The target is a biotin/lipoyl attachment domain-containing protein from Desulfovibrionales.

Target sequence: MLNIKELLDKVKASPYREIVIPAPHTGVVEFADLKKGDTVRGRSGDFNEKPGTLLAHLTREKNKKIIQAPEKGEIESVRTELEGQFVEAGEPLVTLKHYLTRKEVIELILQEALYLFRAPERAKYYFVPEVDQKLKVSGKRSVKVVEGMELMIVSRMKRETPLVYSGPEGIIYSVYFGRGDNVDEGEPLIGICPEDQLTVIQDVVARIQSEWEEMA

Starting minibinder sequence: DREEYQDNSIIALFLLIKAHALFVRKSLDDPRARRLYAQLKRAIDAGDGKRAVATAIELIEYLNQ

A model of the two together, with the target as the first chain:
Amino acid sequence: MLNIKELLDKVKASPYREIVIPAPHTGVVEFADLKKGDTVRGRSGDFNEKPGTLLAHLTREKNKKIIQAPEKGEIESVRTELEGQFVEAGEPLVTLKHYLTRKEVIELILQEALYLFRAPERAKYYFVPEVDQKLKVSGKRSVKVVEGMELMIVSRMKRETPLVYSGPEGIIYSVYFGRGDNVDEGEPLIGICPEDQLTVIQDVVARIQSEWEEMA
Amino acid sequence: DREEYQDNSIIALFLLIKAHALFVRKSLDDPRARRLYAQLKRAIDAGDGKRAVATAIELIEYLNQ
């Protein structure tokens, strides 16, 4: 039976997350001109070289530190009662709401819609040669998996052992690991899409890519 | 409210995926199921998240009887 209540609770918690900005060290805090509802910009640029919106200054002796928004969001609260006061390291200063981007919304939906085949142990993972070749030549969604298929090679402690796929049959829709990466136990390796769901999942992803209104 | 709109839109898309699975596997030829599925798609196309969620729940409950 579909657990609608659980799904609703998950989505209500998912459209944004709170980010608490703490004092990085002790000092006297001076807040920028901020109020609840203000939009802030996070660090950006191809190399994260563009700084985020100024939130506060934190001064200890002659050392003045600038505190900037780490991500795009909306001001939820500012601890204005601390203005001009000495604060300790870790003291919460500003709380932001970060609304999900298109990519984050797509990932949220895919993690709920796909069957996630997870790493059974911390190791490096590789597709077996014939699967790897199909993915390279024909791309993602060209490989069908079925229960018992020898799918991957687990590399740990100089040993390589086969990893057999266990789960519902379908198409490899997503790959969550890269060559040479160590993957922790329980982390997703691939996302499997049942064949009869491929068109609706592709439609949902396309709708989000074209229609989801991101924060301005 | 923006949060409520986005919540309903996300929920509607999750429910579309679930309803699609039930519909194509169980009741492709059922006239009521076909009508509800069409209504669900139209509500999503119209951006009416509340109607989409309500329609999807009705369809899923009907298909699970």

Every structure and binding outcome here is computed rather than measured.

## Trial 1: I10W

Our calculations indicate that I10W strongly disfavors complex formation relative to the start, our first working design. Ile10, on binder helix 1, nestles against the target's Val11, Val105 and Trp212. The variant has no reliable placement on the target, so we can only infer that tryptophan is too bulky for this hydrophobic site. Ile10 stays.

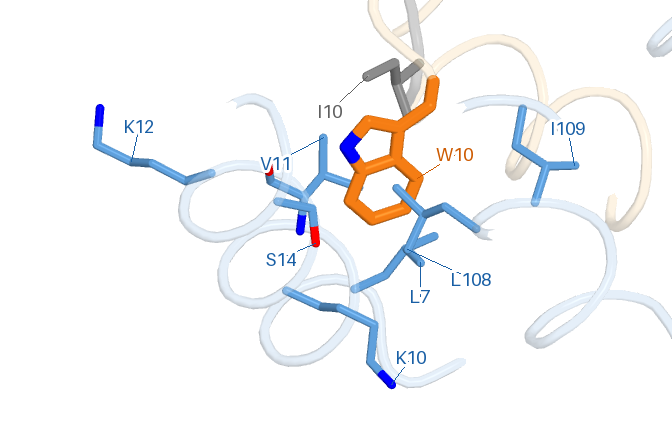
I10W laid onto the earlier design's pose, with the old side chain gray, the new one orange, and target residues including Val11, Leu108 and Ile109 blue. The close-ups each come from a single predicted structure, whose polar contacts are dashed; some don't hold up in repeat predictions, and the text doesn't count them.

## Trial 2: R25Q

R25Q is expected to weaken the complex greatly. Arg25, on binder helix 1, forms a salt bridge with target Asp196. Glutamine can hydrogen-bond but is shorter and uncharged, so losing the charge pair is a likely cause, although the variant's contacts are uncertain. The working design keeps Arg25.

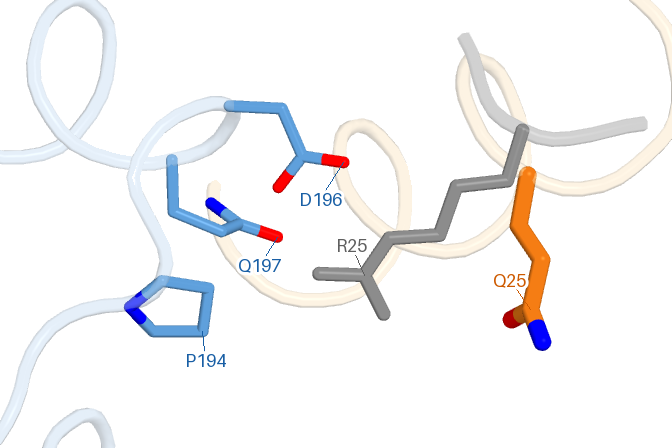
R25Q beside target Pro194, Asp196 and Gln197.

## Trial 3: Q6H+F14I

When Q6H+F14I is modeled, the complex is severely destabilized. On binder helix 1, Gln6 rests against target Trp212, while Phe14 meets target Leu7, Val11 and Glu112. Histidine puts a ring in place of a flexible amide, and isoleucine adds branching next to the backbone. With no clear bound structure and two simultaneous changes, we cannot divide the blame. Neither is kept.

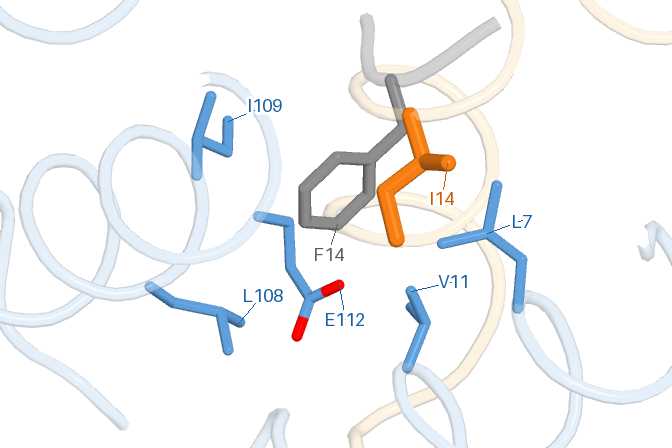
F14I overlaid on the earlier pose, near target Leu7, Val11 and Glu112.

## Trial 4: Q6I

Our calculations indicate that Q6I makes complex formation far less favorable. A hydrophobic residue might seem a natural partner for target Trp212, which binder Gln6 touches, yet the variant finds no dependable fit. Glutamine's reach or polar tip may matter here, and it remains in place.

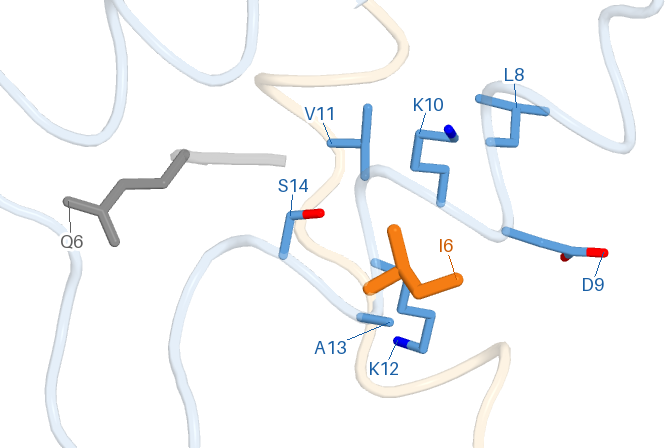
Q6I overlaid on the earlier pose, with target residues Leu8 through Ser14.

## Trial 5: E3L

Note that E3L is expected to weaken the complex sharply. Glu3, early in binder helix 1, lies against target Tyr16 and Tyr99 and forms a salt bridge with target Lys97. Leucine could in principle pack against the rings, but it cannot pair with the lysine, which may explain why no convincing complex emerges. Glu3 is retained.

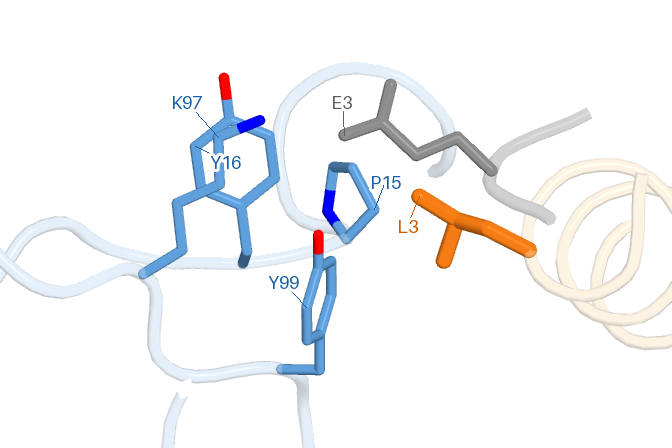
E3L among target Pro15, Tyr16, Lys97 and Tyr99.

## Trial 6: E3W+I57F

When E3W+I57F is modeled, the complex becomes much less stable. Tryptophan removes the charge that binder Glu3 offers target Lys97, while phenylalanine replaces Ile57, which reaches target Ile4 from binder helix 3. Neither new ring can be located reliably. Trial 5 suggests that losing Glu3 could be enough, leaving the effect of I57F unknown. Both are dropped.

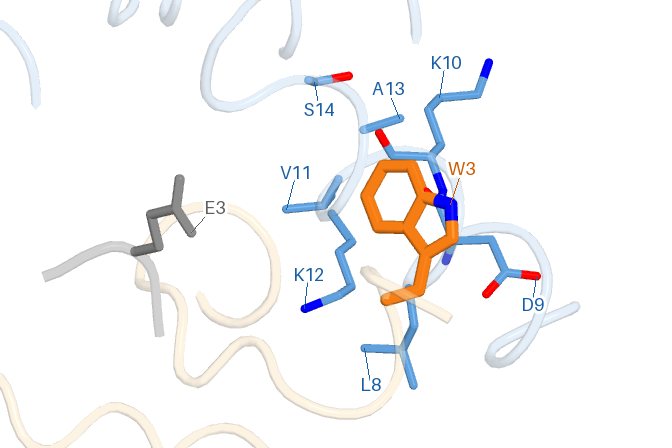
E3W superimposed on the earlier pose, with target residues Leu8 through Ser14.

## Trial 7: A21M

Our calculations indicate that A21M heavily disfavors binding. Ala21, on binder helix 1, sits against target Gln197 and hydrogen-bonds to it through the backbone. Such a close approach probably leaves little room for methionine, though the variant's arrangement is unresolved. Ala21 stays.

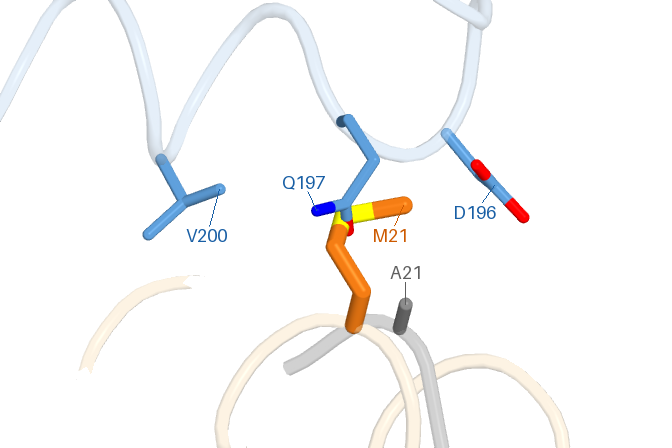
A21M overlaid on the earlier pose, beside target Asp196, Gln197 and Val200.

## Trial 8: I17L

I17L is expected to give a far weaker complex. Ile17, on binder helix 1, fits among target Ala113, Val200, Ile201 and Val204, and its backbone hydrogen-bonds to target Gln197. Leucine has the same size but branches one carbon farther out, and it yields no trustworthy bound structure. This site seems to select for shape as well as hydrophobicity. Ile17 is kept.

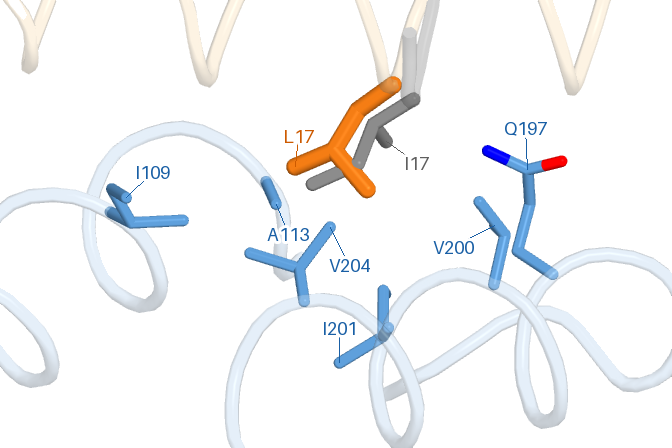
I17L set onto the earlier pose, among target Ala113, Val200, Ile201 and Val204.

## Trial 9: F14R

When F14R is modeled, the complex is greatly destabilized. Binder Phe14 touches target Glu112, a possible partner for arginine, but also the nonpolar target residues Leu7 and Val11. The variant has no well-defined fit, plausibly because burying a charge there costs more than a salt bridge could repay. The mutation is discarded.

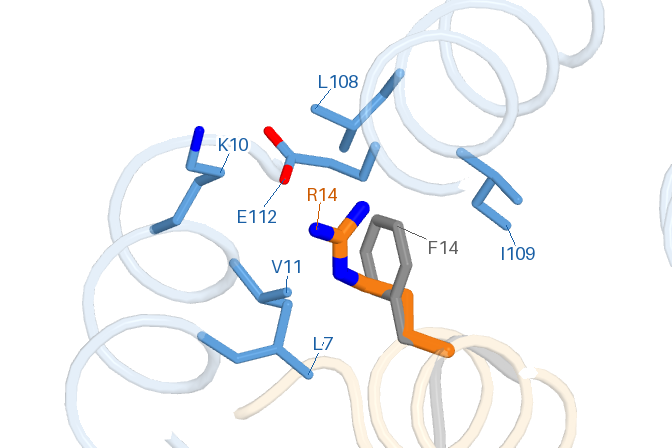
F14R overlaid on the earlier pose, near target Leu7, Val11 and Glu112.

## Trial 10: F14L

Our calculations indicate that F14L favors complex formation. Binder Leu14 keeps phenylalanine's contacts with target Val11 and Glu112 but gives up target Leu7 in this model. Elsewhere, binder Asn64 gains a contact with target Met1.

A smaller side chain that is still hydrophobic may let the helix settle more comfortably. Isoleucine also fits that description, but it branches differently and appears in trial 3 only alongside Q6H, so the two cannot be compared cleanly. F14L joins the working design.

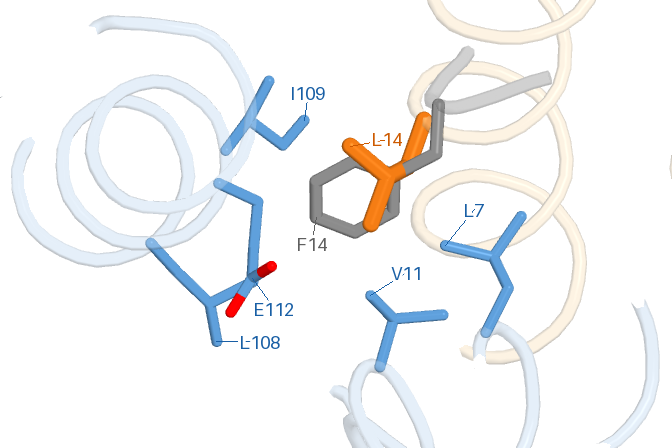
F14L with target Leu7, Val11, Leu108, Ile109 and Glu112.

## Trial 11: E61F

Note that E61F is expected to leave the complex much weaker than that of the new working design. Glu61, on binder helix 3, only grazes target Ile4, yet the phenylalanine variant cannot be placed with any certainty. The contacts do not explain so large an effect. Glu61 stays.

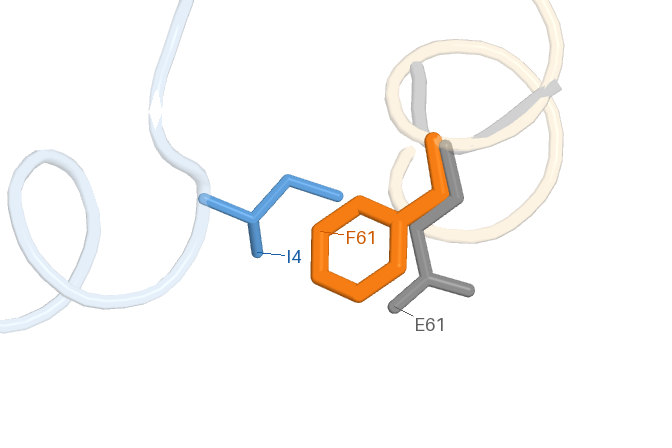
E61F superimposed on the earlier pose, next to target Ile4.

## Trial 12: D7S+A21L

When D7S+A21L is modeled, the complex is strongly destabilized. Asp7, on binder helix 1, touches target Pro15, and binder Ala21 lies close against target Gln197. The new contacts are unclear. Leucine may crowd position 21, as proposed for methionine, but the shorter, uncharged serine could contribute too. Neither mutation is carried forward.

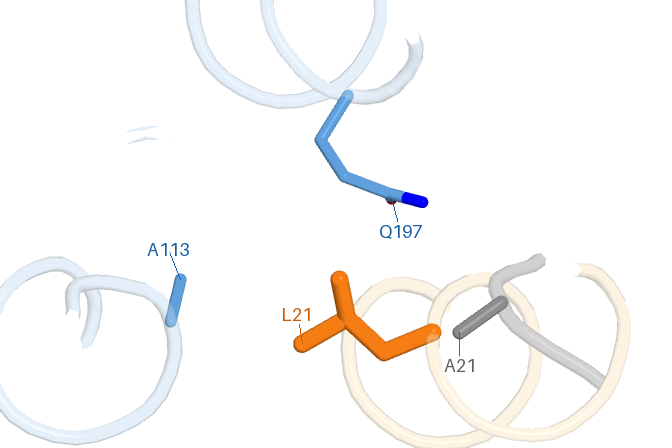
A21L beside target Ala113 and Gln197.

## Trial 13: H20F

Our calculations indicate that H20F strongly disfavors association. His20, on binder helix 1, contacts target Gln197 and Val200 and hydrogen-bonds to the glutamine. Phenylalanine preserves a flat ring but lacks the nitrogens that can make such a bond. That loss is a reasonable explanation, though there is no firm bound structure to check it against. His20 remains.

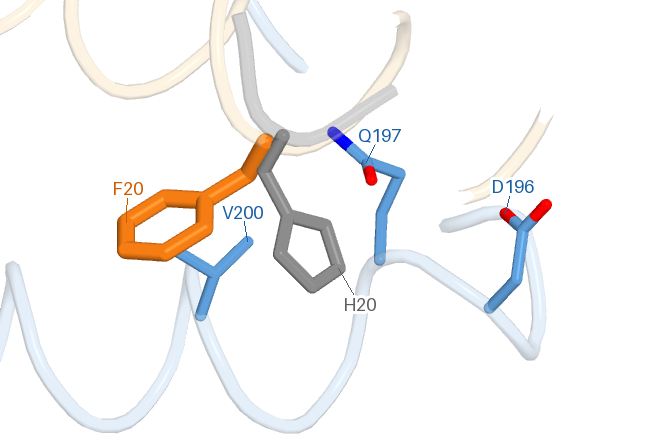
H20F overlaid on the earlier pose, near target Asp196, Gln197 and Val200.

## Trial 14: L13Q

L13Q is expected to weaken the complex severely. In the working design, Leu13 on binder helix 1 meets target Ile109, Val204 and Ile208. These side chains offer an amide no hydrogen bonds to replace those it makes with water, which probably explains why the variant lacks a clear binding mode. Leu13 is retained.

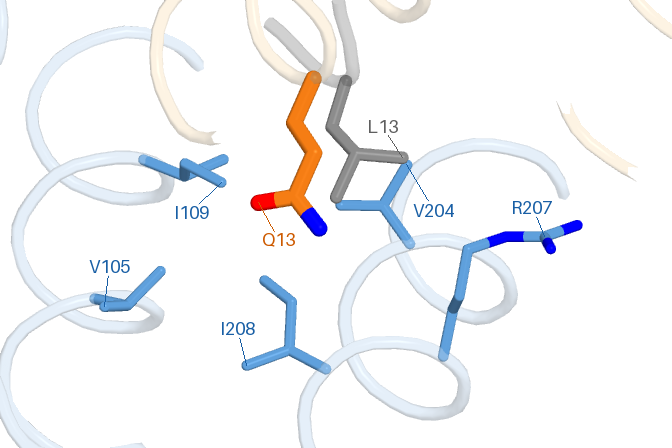
L13Q set onto the earlier pose, among target Ile109, Val204 and Ile208.

## Trial 15: Q6W

When Q6W is modeled, the complex is far less stable. In the working design, binder Gln6 both leans on target Trp212 and hydrogen-bonds to the backbone of target Glu213. Tryptophan's position is uncertain, but its rigid ring is unlikely to reproduce that geometry. A need for a slender, polar side chain would also fit the Q6I and Q6H+F14I results. Gln6 stays.

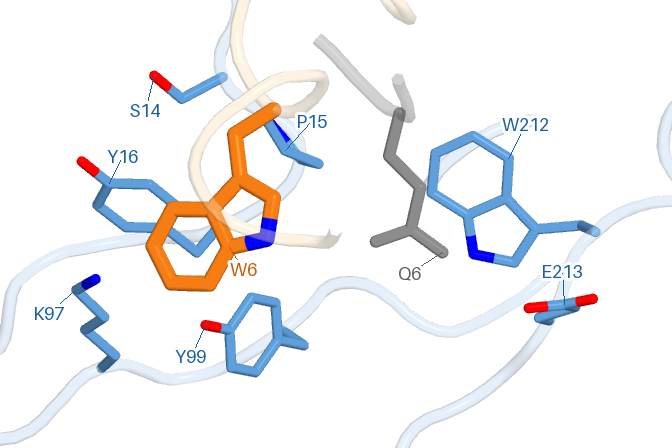
Q6W overlaid on the earlier pose, near target Pro15, Trp212 and Glu213.

## Trial 16: S9M

Our calculations indicate that S9M favors complex formation. Ser9, on binder helix 1, has no consistent contact with the target, whereas methionine reaches target Met215. The longer, flexible side chain probably covers nonpolar surface that serine leaves unused.

Other contacts shift too. Binder Glu3 gains a salt bridge with target Arg17 and leaves target Tyr16, binder Tyr5 meets target Met215, and binder Asp7 trades target Pro15 for Val11. Binder Asn64 loses target Met1. The predicted gain may therefore partly reflect a wider adjustment. The working design now carries F14L+S9M.

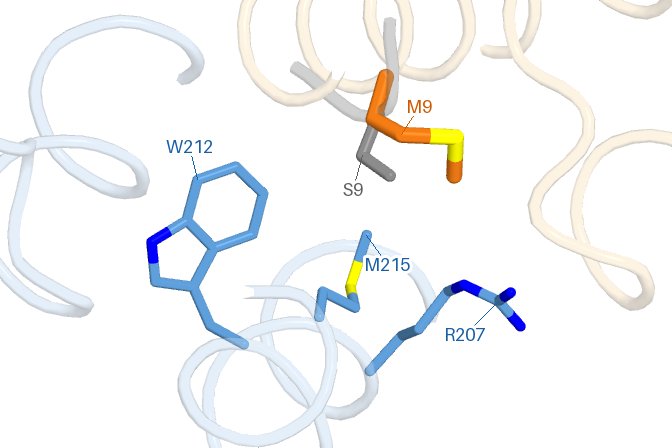
S9M with target Arg207, Trp212 and Met215.

## Trial 17: I57Y

Note that I57Y is expected to weaken the complex. Like isoleucine, binder Tyr57 touches target Ile4, and it adds a hydrogen bond to that residue's backbone. However, binder Tyr5 and Met9 both lose target Met215, and binder Ile60 loses target Leu2. The larger ring may shift the binder enough that these losses outweigh the new bond. Ile57 is kept.

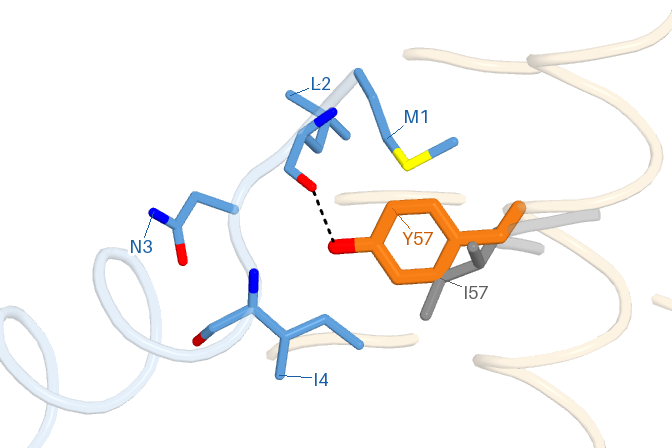
I57Y beside target Met1, Leu2, Asn3 and Ile4.

## Trial 18: D7R+G49Y

When D7R+G49Y is modeled, the complex is stabilized. Binder Asp7 contacts target Val11 and forms a salt bridge with target Arg17; its replacement, Arg7, hydrogen-bonds to the backbone of target Ala13 and rests on target Pro15. On binder helix 3, Gly49 makes no lasting contact, while Tyr49 reaches far enough to hydrogen-bond with target Glu211.

Binder Glu3 also gives up target Arg17, gaining packing against target Pro15 and Tyr16 and a hydrogen bond to target Tyr99. Binder Arg2 loses target Tyr99, and binder Tyr5 loses target Met215. The new contacts plausibly outweigh the losses, but neither mutation is tested alone, so the credit belongs to the pair. Both are carried forward.

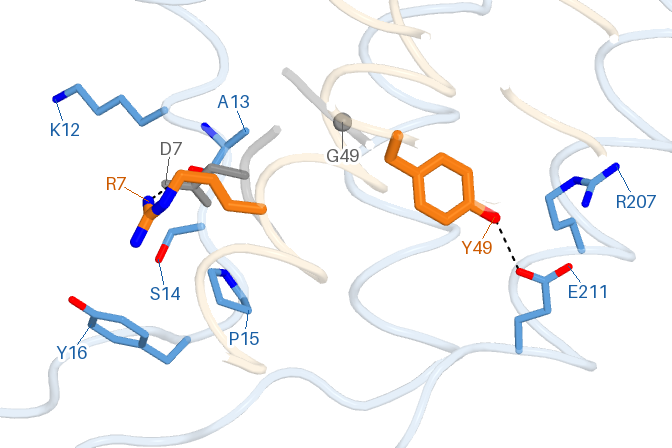
D7R+G49Y with target residues including Ala13, Pro15, Arg207 and Glu211.

## The resulting design

The best design overall carries D7R+S9M+F14L+G49Y and is predicted to bind far better than the start, with a well-defined modeled interface.

Final sequence: DREEYQRNMIIALLLLIKAHALFVRKSLDDPRARRLYAQLKRAIDAGDYKRAVATAIELIEYLNQ

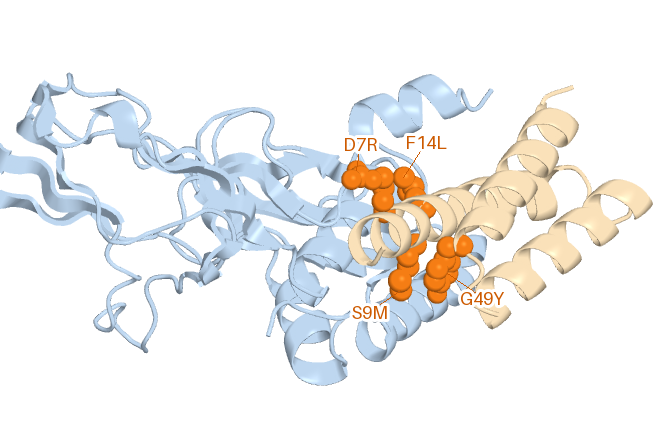
The whole final complex, with the target pale blue, the binder pale orange, and side chains that differ from the start as orange spheres.

## What this target wants from a binder

The predictions favor a closely fitted hydrophobic face on binder helix 1. In the final model, binder Ile10 meets target Ala13, Leu108 and Trp212, and binder Leu13 meets target Val204 and Ile208. Binder Leu14 lies against target Leu7, Val11 and Glu112, and binder Ile17 against target Ala113, Ile201 and Val204. Binder Met9 extends this face, now touching target Arg207, Ile208 and Trp212. From helix 3, binder Ile57 and Ile60 cover target Ile4.

Around that face, the predictions favor specific polar partners: binder Glu3 for target Lys97, binder Gln6 for the backbone of target Glu213, binder His20 for target Gln197, and binder Arg25 for target Asp196. Binder Arg7 and Tyr49 are favored together, offering hydrogen bonds to the target's Ala13 backbone and Glu211.

The predictions argue against extra bulk at binder positions 10, 21 and 57, glutamine at 13, arginine at 14, and even the modest switch to leucine at 17. They also disfavor removing the charge at 25 or placing hydrophobic residues at 3, 6, 20 or 61. Overall, they favor keeping the central side chains aliphatic and the polar anchors intact, while extending small residues that do not yet reach the target.